Minibinder designs against a bacterial tetratricopeptide repeat protein

The starting design was a 63-residue minibinder that laid its strands across the helices and C-terminal loop of a bacterial tetratricopeptide repeat protein. All structures and binding outcomes described here came from computation, and none from experiment.

Target sequence: MAQLSDEAHNRIQILCKMGDSLAKQGQYPAALQQYWAAWDLLPEPQTDWEAATWVLAAIGDANFLGGDYVAGRDNLSMAMHCPNAIGNPFLHLRLGQCQFELGNLERAADELARAYMGGRSDIFEGADKYFAFLKTRLQPPPGGW

Starting binder sequence: MISYKDLLKLIDSDDYELIDVSKEVLSNIDSEPEAYKEDDNYVYYLGRTKDGKIVPFSLKKKQ

Backbone model:
Amino acid sequence: MAQLSDEAHNRIQILCKMGDSLAKQGQYPAALQQYWAAWDLLPEPQTDWEAATWVLAAIGDANFLGGDYVAGRDNLSMAMHCPNAIGNPFLHLRLGQCQFELGNLERAADELARAYMGGRSDIFEGADKYFAFLKTRLQPPPGGW
Amino acid sequence: MISYKDLLKLIDSDDYELIDVSKEVLSNIDSEPEAYKEDDNYVYYLGRTKDGKIVPFSLKKKQ
């Protein structure tokens, strides 16, 4: 896996921190503007970089929180082709949430189950609706919930 | 994808340990659970029962 220059890495981090600050204020379109600027700094093919995973995670998070579930589904699906993404419980949680809101309940259940495997019940803190849904589709673990 | 029969062979070998699911539940899954991730220590699967419940489980590599 090729390494980013320190300069590119630092610029990406600055843009993502600006995006994070805007997202914290609920300004999701402005946050996304910063995150996409960070994405544009990645050399092609952009999906090969470890930074691609966490930039797309931030984008998908802002898409979900801003109610753009189509964009969230698409960007988090792209993230799954980036390094260390598959099995990351946060990525699976957000993708599952987007799929749920889009009415894709079978895909939602699969992604939420993958999130549960990596983060158990703790990752669903603040996401009670999605965990309740998962429990209707998931074989209970040994010993119960 | 792995067949239920081949999965049983892996479980019965000295090389793997079944994690997060009982053998009884596993015997009721669909015949081809799909591995979605493998790391140095585990292979991770989602299976499904005949009534449609998702059965997440893993095989721990003993060596």
């Amino acid at each position: 896996m090729a390494q980013l220059s320190d300069e590119a890495h630092n610029r990406i981090q600055i843009l993502c921190k600006m995006g994070d600050s805007l997202a914290k204020q609920g300004q999701y379109p402005a946050a996304l503007q910063q995150y996409w600027a960070a994405w544009d700094l990645l050399p092609e093919p952009q999906t090969d970089w470890e930074a691609a995973t966490w930039v797309l995670a931030a984008i998908g998070d802002a898409n979900f929180l801003g109610g753009d579930y189509v964009a969230g589904r698409d960007n988090l699906s792209m993230a799954m082709h980036c390094p260390n993404a598959i099995g990351n419980p946060f990525l699976h949680l957000r993708l599952g949430q987007c799929q749920f809101e889009l009415g894709n309940l079978e895909r939602a259940a699969d992604e939420l189950a993958r999130a549960y495997m990596g983060g158990r019940s703790d990752i669903f803190e603040g996401a009670d609706k999605y965990f309740a849904f998962l429990k209707t589709r998931l074989q209970p673990p040994p010993g119960g919930w | 994808m792995i067949s239920y029969k081949d999965l049983l062979k892996l479980i019965d070998s000295d090389d793997y340990e079944l994690i997060d699911v009982s053998k009884e539940v596993l015997s009721n899954i669909d015949s081809e659970p799909e591995a979605y991730k493998e790391d140095d220590n585990y292979v991770y699967y989602l299976g499904r029962t005949k009534d449609g419940k998702i059965v997440p489980f893993s095989l721990k590599k003993k060596q």

On the binder's fourth strand, Ile54 formed backbone hydrogen bonds with target Arg137 and Gln139, flanked by further contacts from Lys53, Val55 and Pro56. Binder Tyr36, Lys37 and Leu46 lay against the target from the second and third strands, and Val25 reached it from the second helix. Salt bridges joined binder Arg48 to target Glu106 and Asp110, and binder Asp20 to target Arg120. Mutations below always refer to the binder, and each design was built on, and compared with, the best design so far.

The first design was Y36F/L46N/R48N. Tyr36 had rested on target Arg114, Leu46 on Asp110 and Arg114, and Arg48 had paired with Glu106 and Asp110. The combination seemed highly unfavorable to predicted binding and was dropped. No reliable placement on the target emerged. Losing a positive charge and a nonpolar contact beside the same helix may have been too much, though the mutations could not be judged separately.

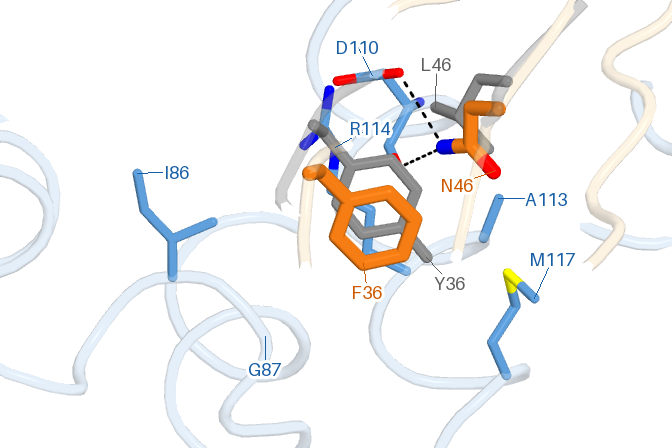
Y36F and L46N are shown near target Asp110, Ala113 and Arg114, with old side chains in gray, new ones in orange and target residues in blue. Here and below, any dashes link polar atoms that lie close in one sampled model; only those that persist from model to model count as bonds in the text.

T49L replaced a third-strand threonine that only grazed target Gln139. The computed verdict was inconsequential, and the mutation was not kept. Leucine made fuller contact with Gln139, but binder Val25 lost its contact with that residue and Lys53 lost its hydrogen bond to the backbone of target Thr136. The gain and losses may have canceled.

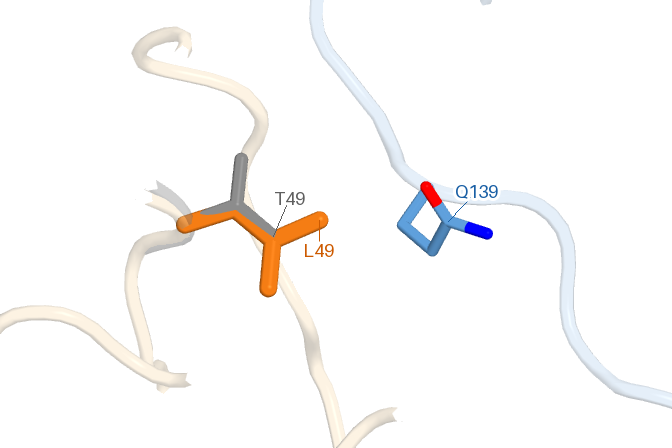
T49L is shown with target Gln139.

S58A changed a fourth-strand serine that brushed target Met117. With it in place, the binder was predicted to bind about the same, and the starting design stayed. Alanine touched Met117 just as lightly, suggesting that the serine hydroxyl contributed little.

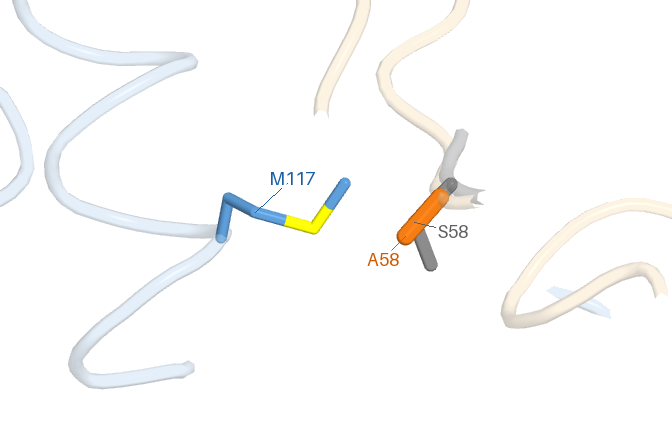
S58A is shown with target Met117.

R48D reversed the charge of the third-strand arginine that bridged to target Glu106 and Asp110. The variant behaved as a compromised binder in the model and was discarded. Aspartate held no lasting contact, and binder Lys37 and Leu46 came away from target Ile86 and Asp110, respectively. A short acidic side chain could not replace the salt bridges and was probably repelled by the acidic patch.

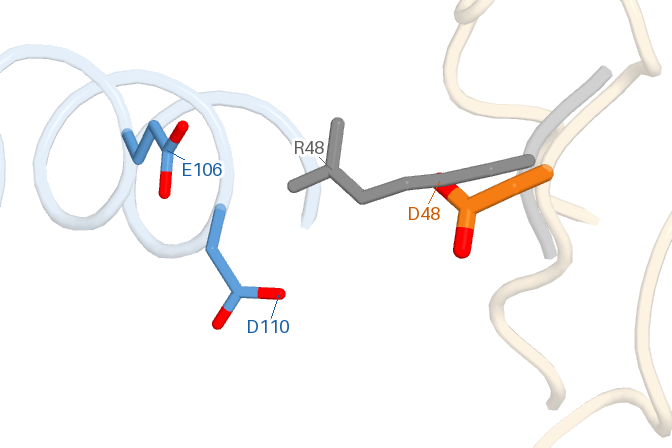
R48D is shown with target Glu106 and Asp110.

I54M altered the fourth-strand residue whose side chain sat against target Ala109 and Leu138. It appeared unfavorable to predicted binding and was left behind. Methionine kept those contacts and the backbone hydrogen bonds, and also reached Ala113 and Arg137. Binder Glu34 gained a salt bridge to target Arg114 and Tyr36 met Met117, but the contacts of binder Lys37, Leu46 and Arg48 with target Ile86, Asp110 and Glu106, respectively, were lost. The longer side chain may have shifted the binder, so that the extra contacts brought no net gain.

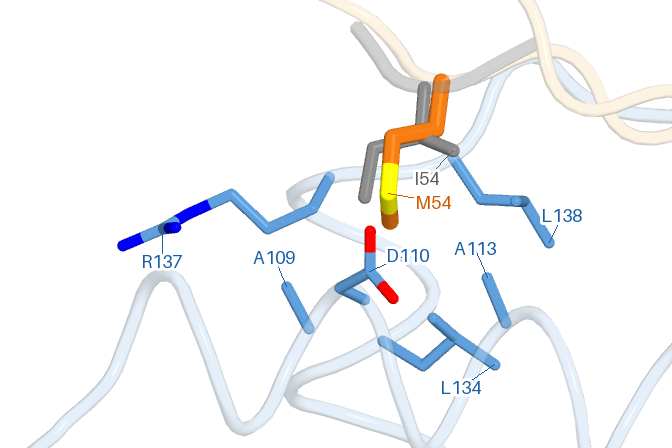
I54M is shown among target Ala109, Ala113, Arg137 and Leu138.

S22G removed a loop side chain that lay at the fringe of target Pro142. The modelled effect on binding was negligible, and the mutation was not adopted. Glycine made no stable contact, consistent with a peripheral position. The salt bridge from binder Arg48 to target Glu106 also disappeared, apparently at little cost.

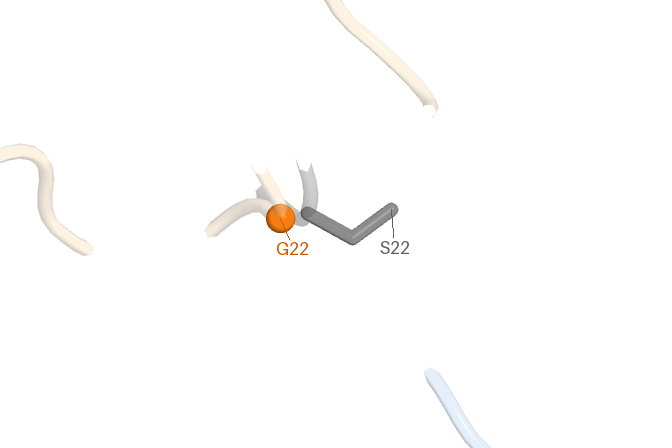
S22G is shown, with no target residue close enough to be drawn.

R48M put a long, uncharged side chain in place of the arginine paired with target Glu106 and Asp110. The resulting binder was expected to bind worse, so Arg48 stayed. The model gave no dependable arrangement of the complex. Together with R48D, this suggested that the patch called for a positive charge, and that length alone was insufficient.

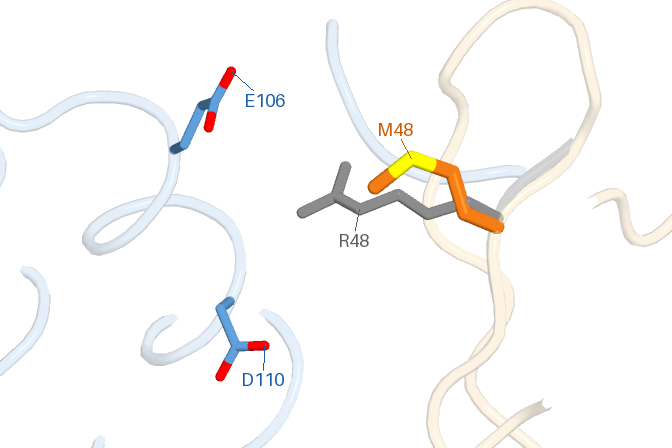
R48M is shown with target Glu106 and Asp110.

P56A replaced the fourth-strand proline that lay against target Met117 and Leu138. The variant behaved as a greatly improved binder in the prediction and became the best design so far. Alanine retained only the Met117 contact, while binder Lys53 lost its hydrogen bond to Thr136 and its contacts with Leu138 and Gln139. The contacts therefore did not explain the gain. Proline lacks a backbone NH and constrains a strand, so alanine may have let the strand settle better while still fitting a tight space.

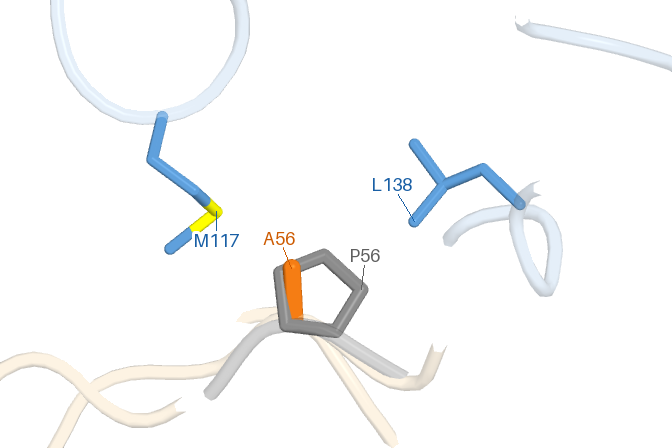
P56A is shown with target Met117 and Leu138.

S22F/Y44I/I54E was then made on the P56A design. Ser22 and third-strand Tyr44 had only skimmed target Pro142 and Met117, respectively, while Ile54 now nestled against Ala109, Ala113 and Leu138. The set seemed very unfavorable to predicted binding and was rejected. It yielded no trustworthy pose. A glutamate in that nonpolar site, close to acidic Asp110, was a likely cause, although the other mutations could have contributed.

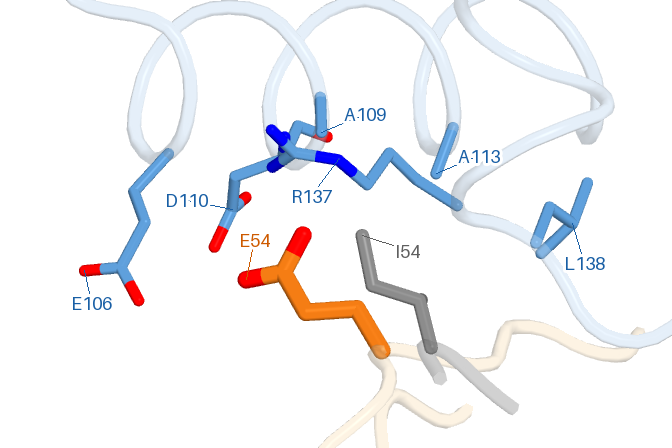
I54E is shown laid onto the earlier design's pose, near target Ala109, Asp110, Ala113 and Leu138.

I54W/A56V/S58Y enlarged three fourth-strand side chains. Ile54 had contacted target Ala109, Ala113 and Leu138, Ala56 had contacted Met117, and Ser58 had brushed it. The computed verdict was strongly detrimental, and none was retained. Tryptophan kept the backbone hydrogen bonds and touched Ala109, Asp110, Arg137 and Leu138, valine met Ala113, Met117 and Leu138, and tyrosine leaned on Met117. Binder Asp20, Glu34 and Tyr44 also gained contacts. The combined bulk may have kept the strand from seating well, despite touching more of the target.

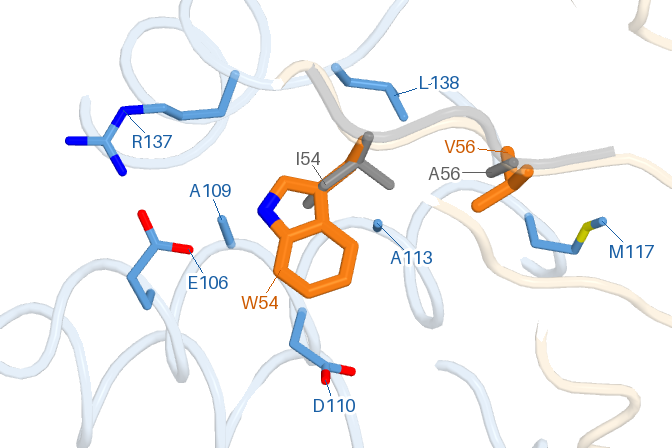
I54W and A56V are shown near target Ala109, Ala113, Met117 and Leu138.

In Y36L/K37R/Y44I, the original residues had rested on target Arg114, rested on Gly87 and grazed Met117, respectively. With these mutations, the binder was predicted to bind far worse, and they were dropped. Leu36 still met Arg114, Arg37 scarcely reached Gly87, Ile44 contacted Met117 more fully, and binder Glu34 bridged to Arg114. These modest changes did not account for so large a decline. Removing two aromatic rings may have weakened the interface or the binder's own sheet.

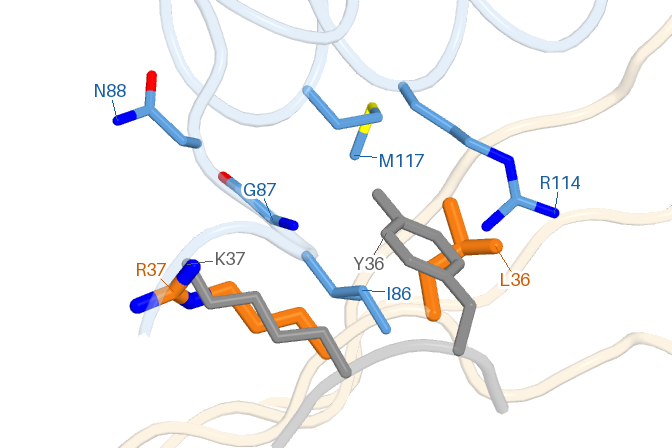
K37R and Y36L are shown near target Ile86, Gly87, Arg114 and Met117.

D20K/Y36L/I54L came next. Loop residue Asp20 had touched target Met117 and paired with Arg120, Tyr36 had lain against Arg114, and Ile54 against Ala109, Ala113 and Leu138. The variant was modelled as a severely compromised binder and was set aside. It could not be placed on the target with confidence. Lysine would face a like charge at Arg120, a plausible penalty, but its effect was not separated from the others.

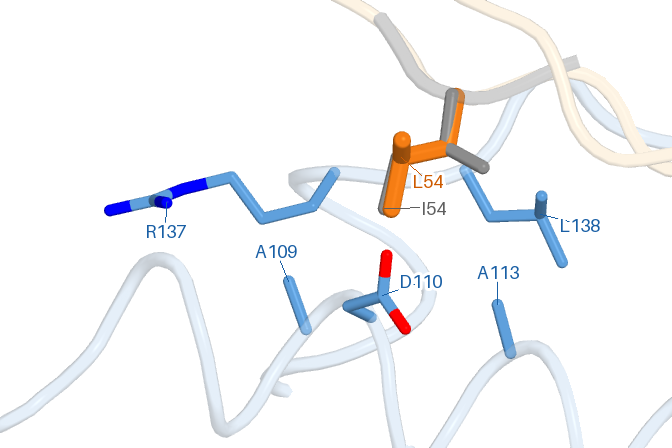
I54L is shown near target Ala109, Ala113 and Leu138.

V25I/T49L/I54L changed Val25, which touched target Gln139, Thr49, which grazed it, and Ile54, which sat against Ala109, Ala113 and Leu138. The combination appeared favorable to predicted binding and became the best design so far, with P56A carried along. Ile25 and Leu49 both lay against Gln139. Leu54 gave up Ala113 but kept Ala109, Leu138 and the backbone hydrogen bonds. Binder Asp20 reached target Pro141, Glu34 bridged to Arg114, and Lys53 regained its hydrogen bond to Thr136.

A snugger nonpolar fit around the target's loop may have helped, but no single mutation could be credited, and T49L alone had been neutral in the starting design. The result did suggest that Leu54 was tolerable and had not, by itself, caused the preceding design's decline.

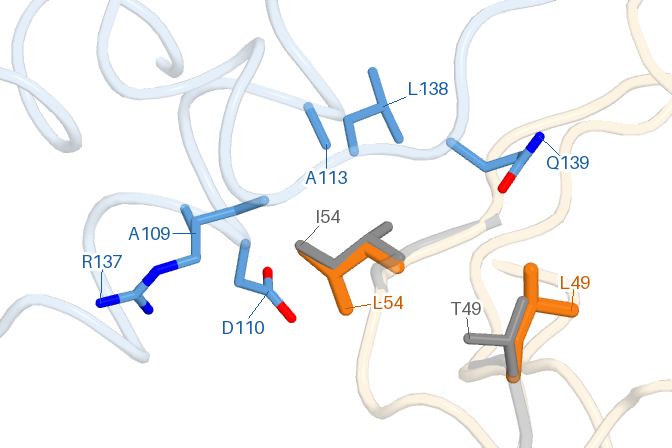
I54L and T49L are shown near target Ala109, Leu138 and Gln139.

A56M lengthened the alanine that touched target Met117. The computed verdict was detrimental, and Ala56 was retained. Methionine reached Tyr116, Met117, Leu138 and Pro141, while binder Tyr36 and Val55 gained contacts with Met117 and Gln139, respectively. However, binder Asp20 lost Pro141, Leu46 lost Asp110, and Lys53 lost its hydrogen bond to Thr136. The larger side chain probably displaced neighboring contacts, in keeping with a site that suited a small residue.

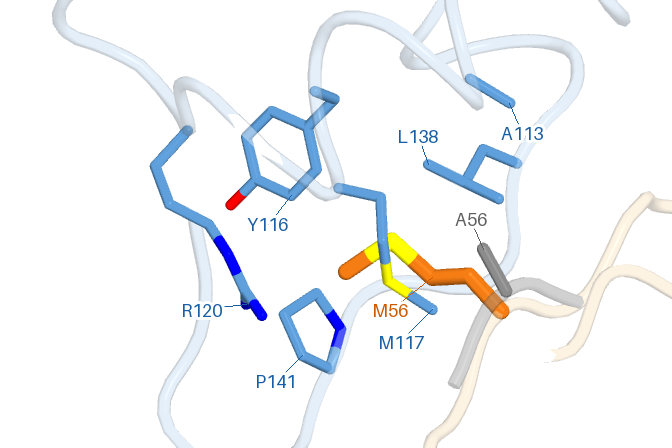
A56M is shown among target Tyr116, Met117, Leu138 and Pro141.

S22V/E34K/F57R affected second-strand Glu34, which paired with target Arg114, and Ser22 and fourth-strand Phe57, which lightly touched Pro142 and Met117, respectively. This binder was expected to bind far worse and was not pursued. No convincing complex was obtained. Lys34 may have been repelled by Arg114, and replacing a phenylalanine with a charged residue may have disturbed the binder's fold, but neither was tested alone.

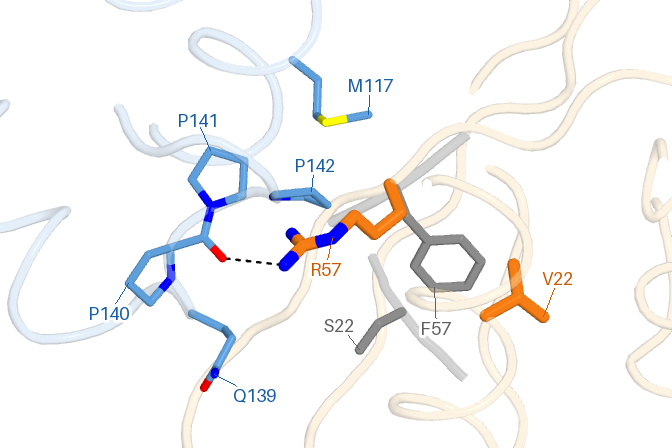
F57R and S22V are shown near target Met117, Pro141 and Pro142.

L46H/L49Y/K53S replaced Leu46, which lay on target Asp110 and Arg114, Leu49, which lay on Gln139, and Lys53, which touched Arg137 and hydrogen-bonded to the Thr136 backbone. The variant behaved as a much poorer binder in the prediction and was discarded. Its position on the target was uncertain. Exchanging two leucines for more polar rings while shortening the lysine probably disrupted several contacts at once.

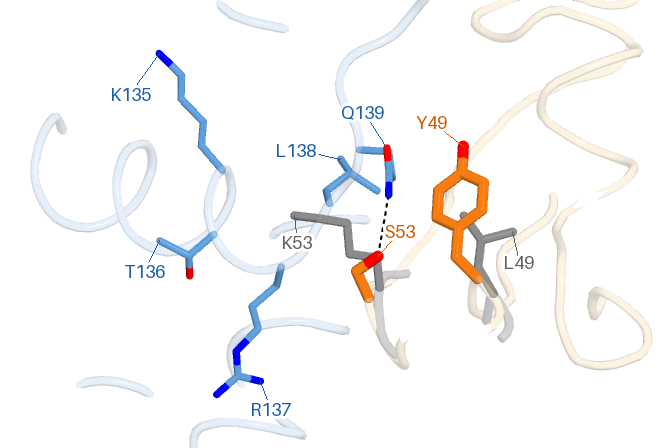
K53S and L49Y are shown near target Thr136, Arg137 and Gln139.

The best design overall carried V25I/T49L/I54L/P56A. It was predicted to bind far better than the starting design, with a confidently modelled interface.

Final binder sequence: MISYKDLLKLIDSDDYELIDVSKEILSNIDSEPEAYKEDDNYVYYLGRLKDGKLVAFSLKKKQ

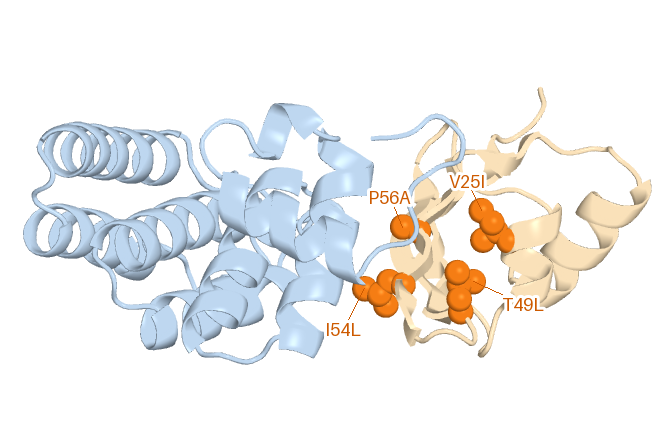
The whole final complex is shown with the target in pale blue, the binder in pale orange and the side chains that differ from the start as orange spheres.

For this target, the predictions favored a binder strand hydrogen-bonded to the backbone of target Arg137 and Gln139, with a medium, branched, nonpolar side chain at binder position 54 (leucine or isoleucine) against Ala109 and Leu138. They favored a small residue at position 56 beside target Met117, where alanine in place of proline gave the clearest gain. They also favored a positive charge at position 48, facing target Glu106 and Asp110.

With less certainty, since the evidence came from combined mutations, the predictions favored aliphatic residues at binder positions 25 and 49 around target Gln139, and acidic residues at 20 and 34 opposite Arg120 and Arg114. The same held for keeping Tyr36 and Leu46 against Arg114, and Lys53 beside Thr136. Small substitutions at positions 22 and 58 mattered little. The changes to avoid were reversed charges at the salt bridges, loss of the charge at 48, and long or bulky side chains at 54 and 56, which touched more of the target in designs predicted to bind worse.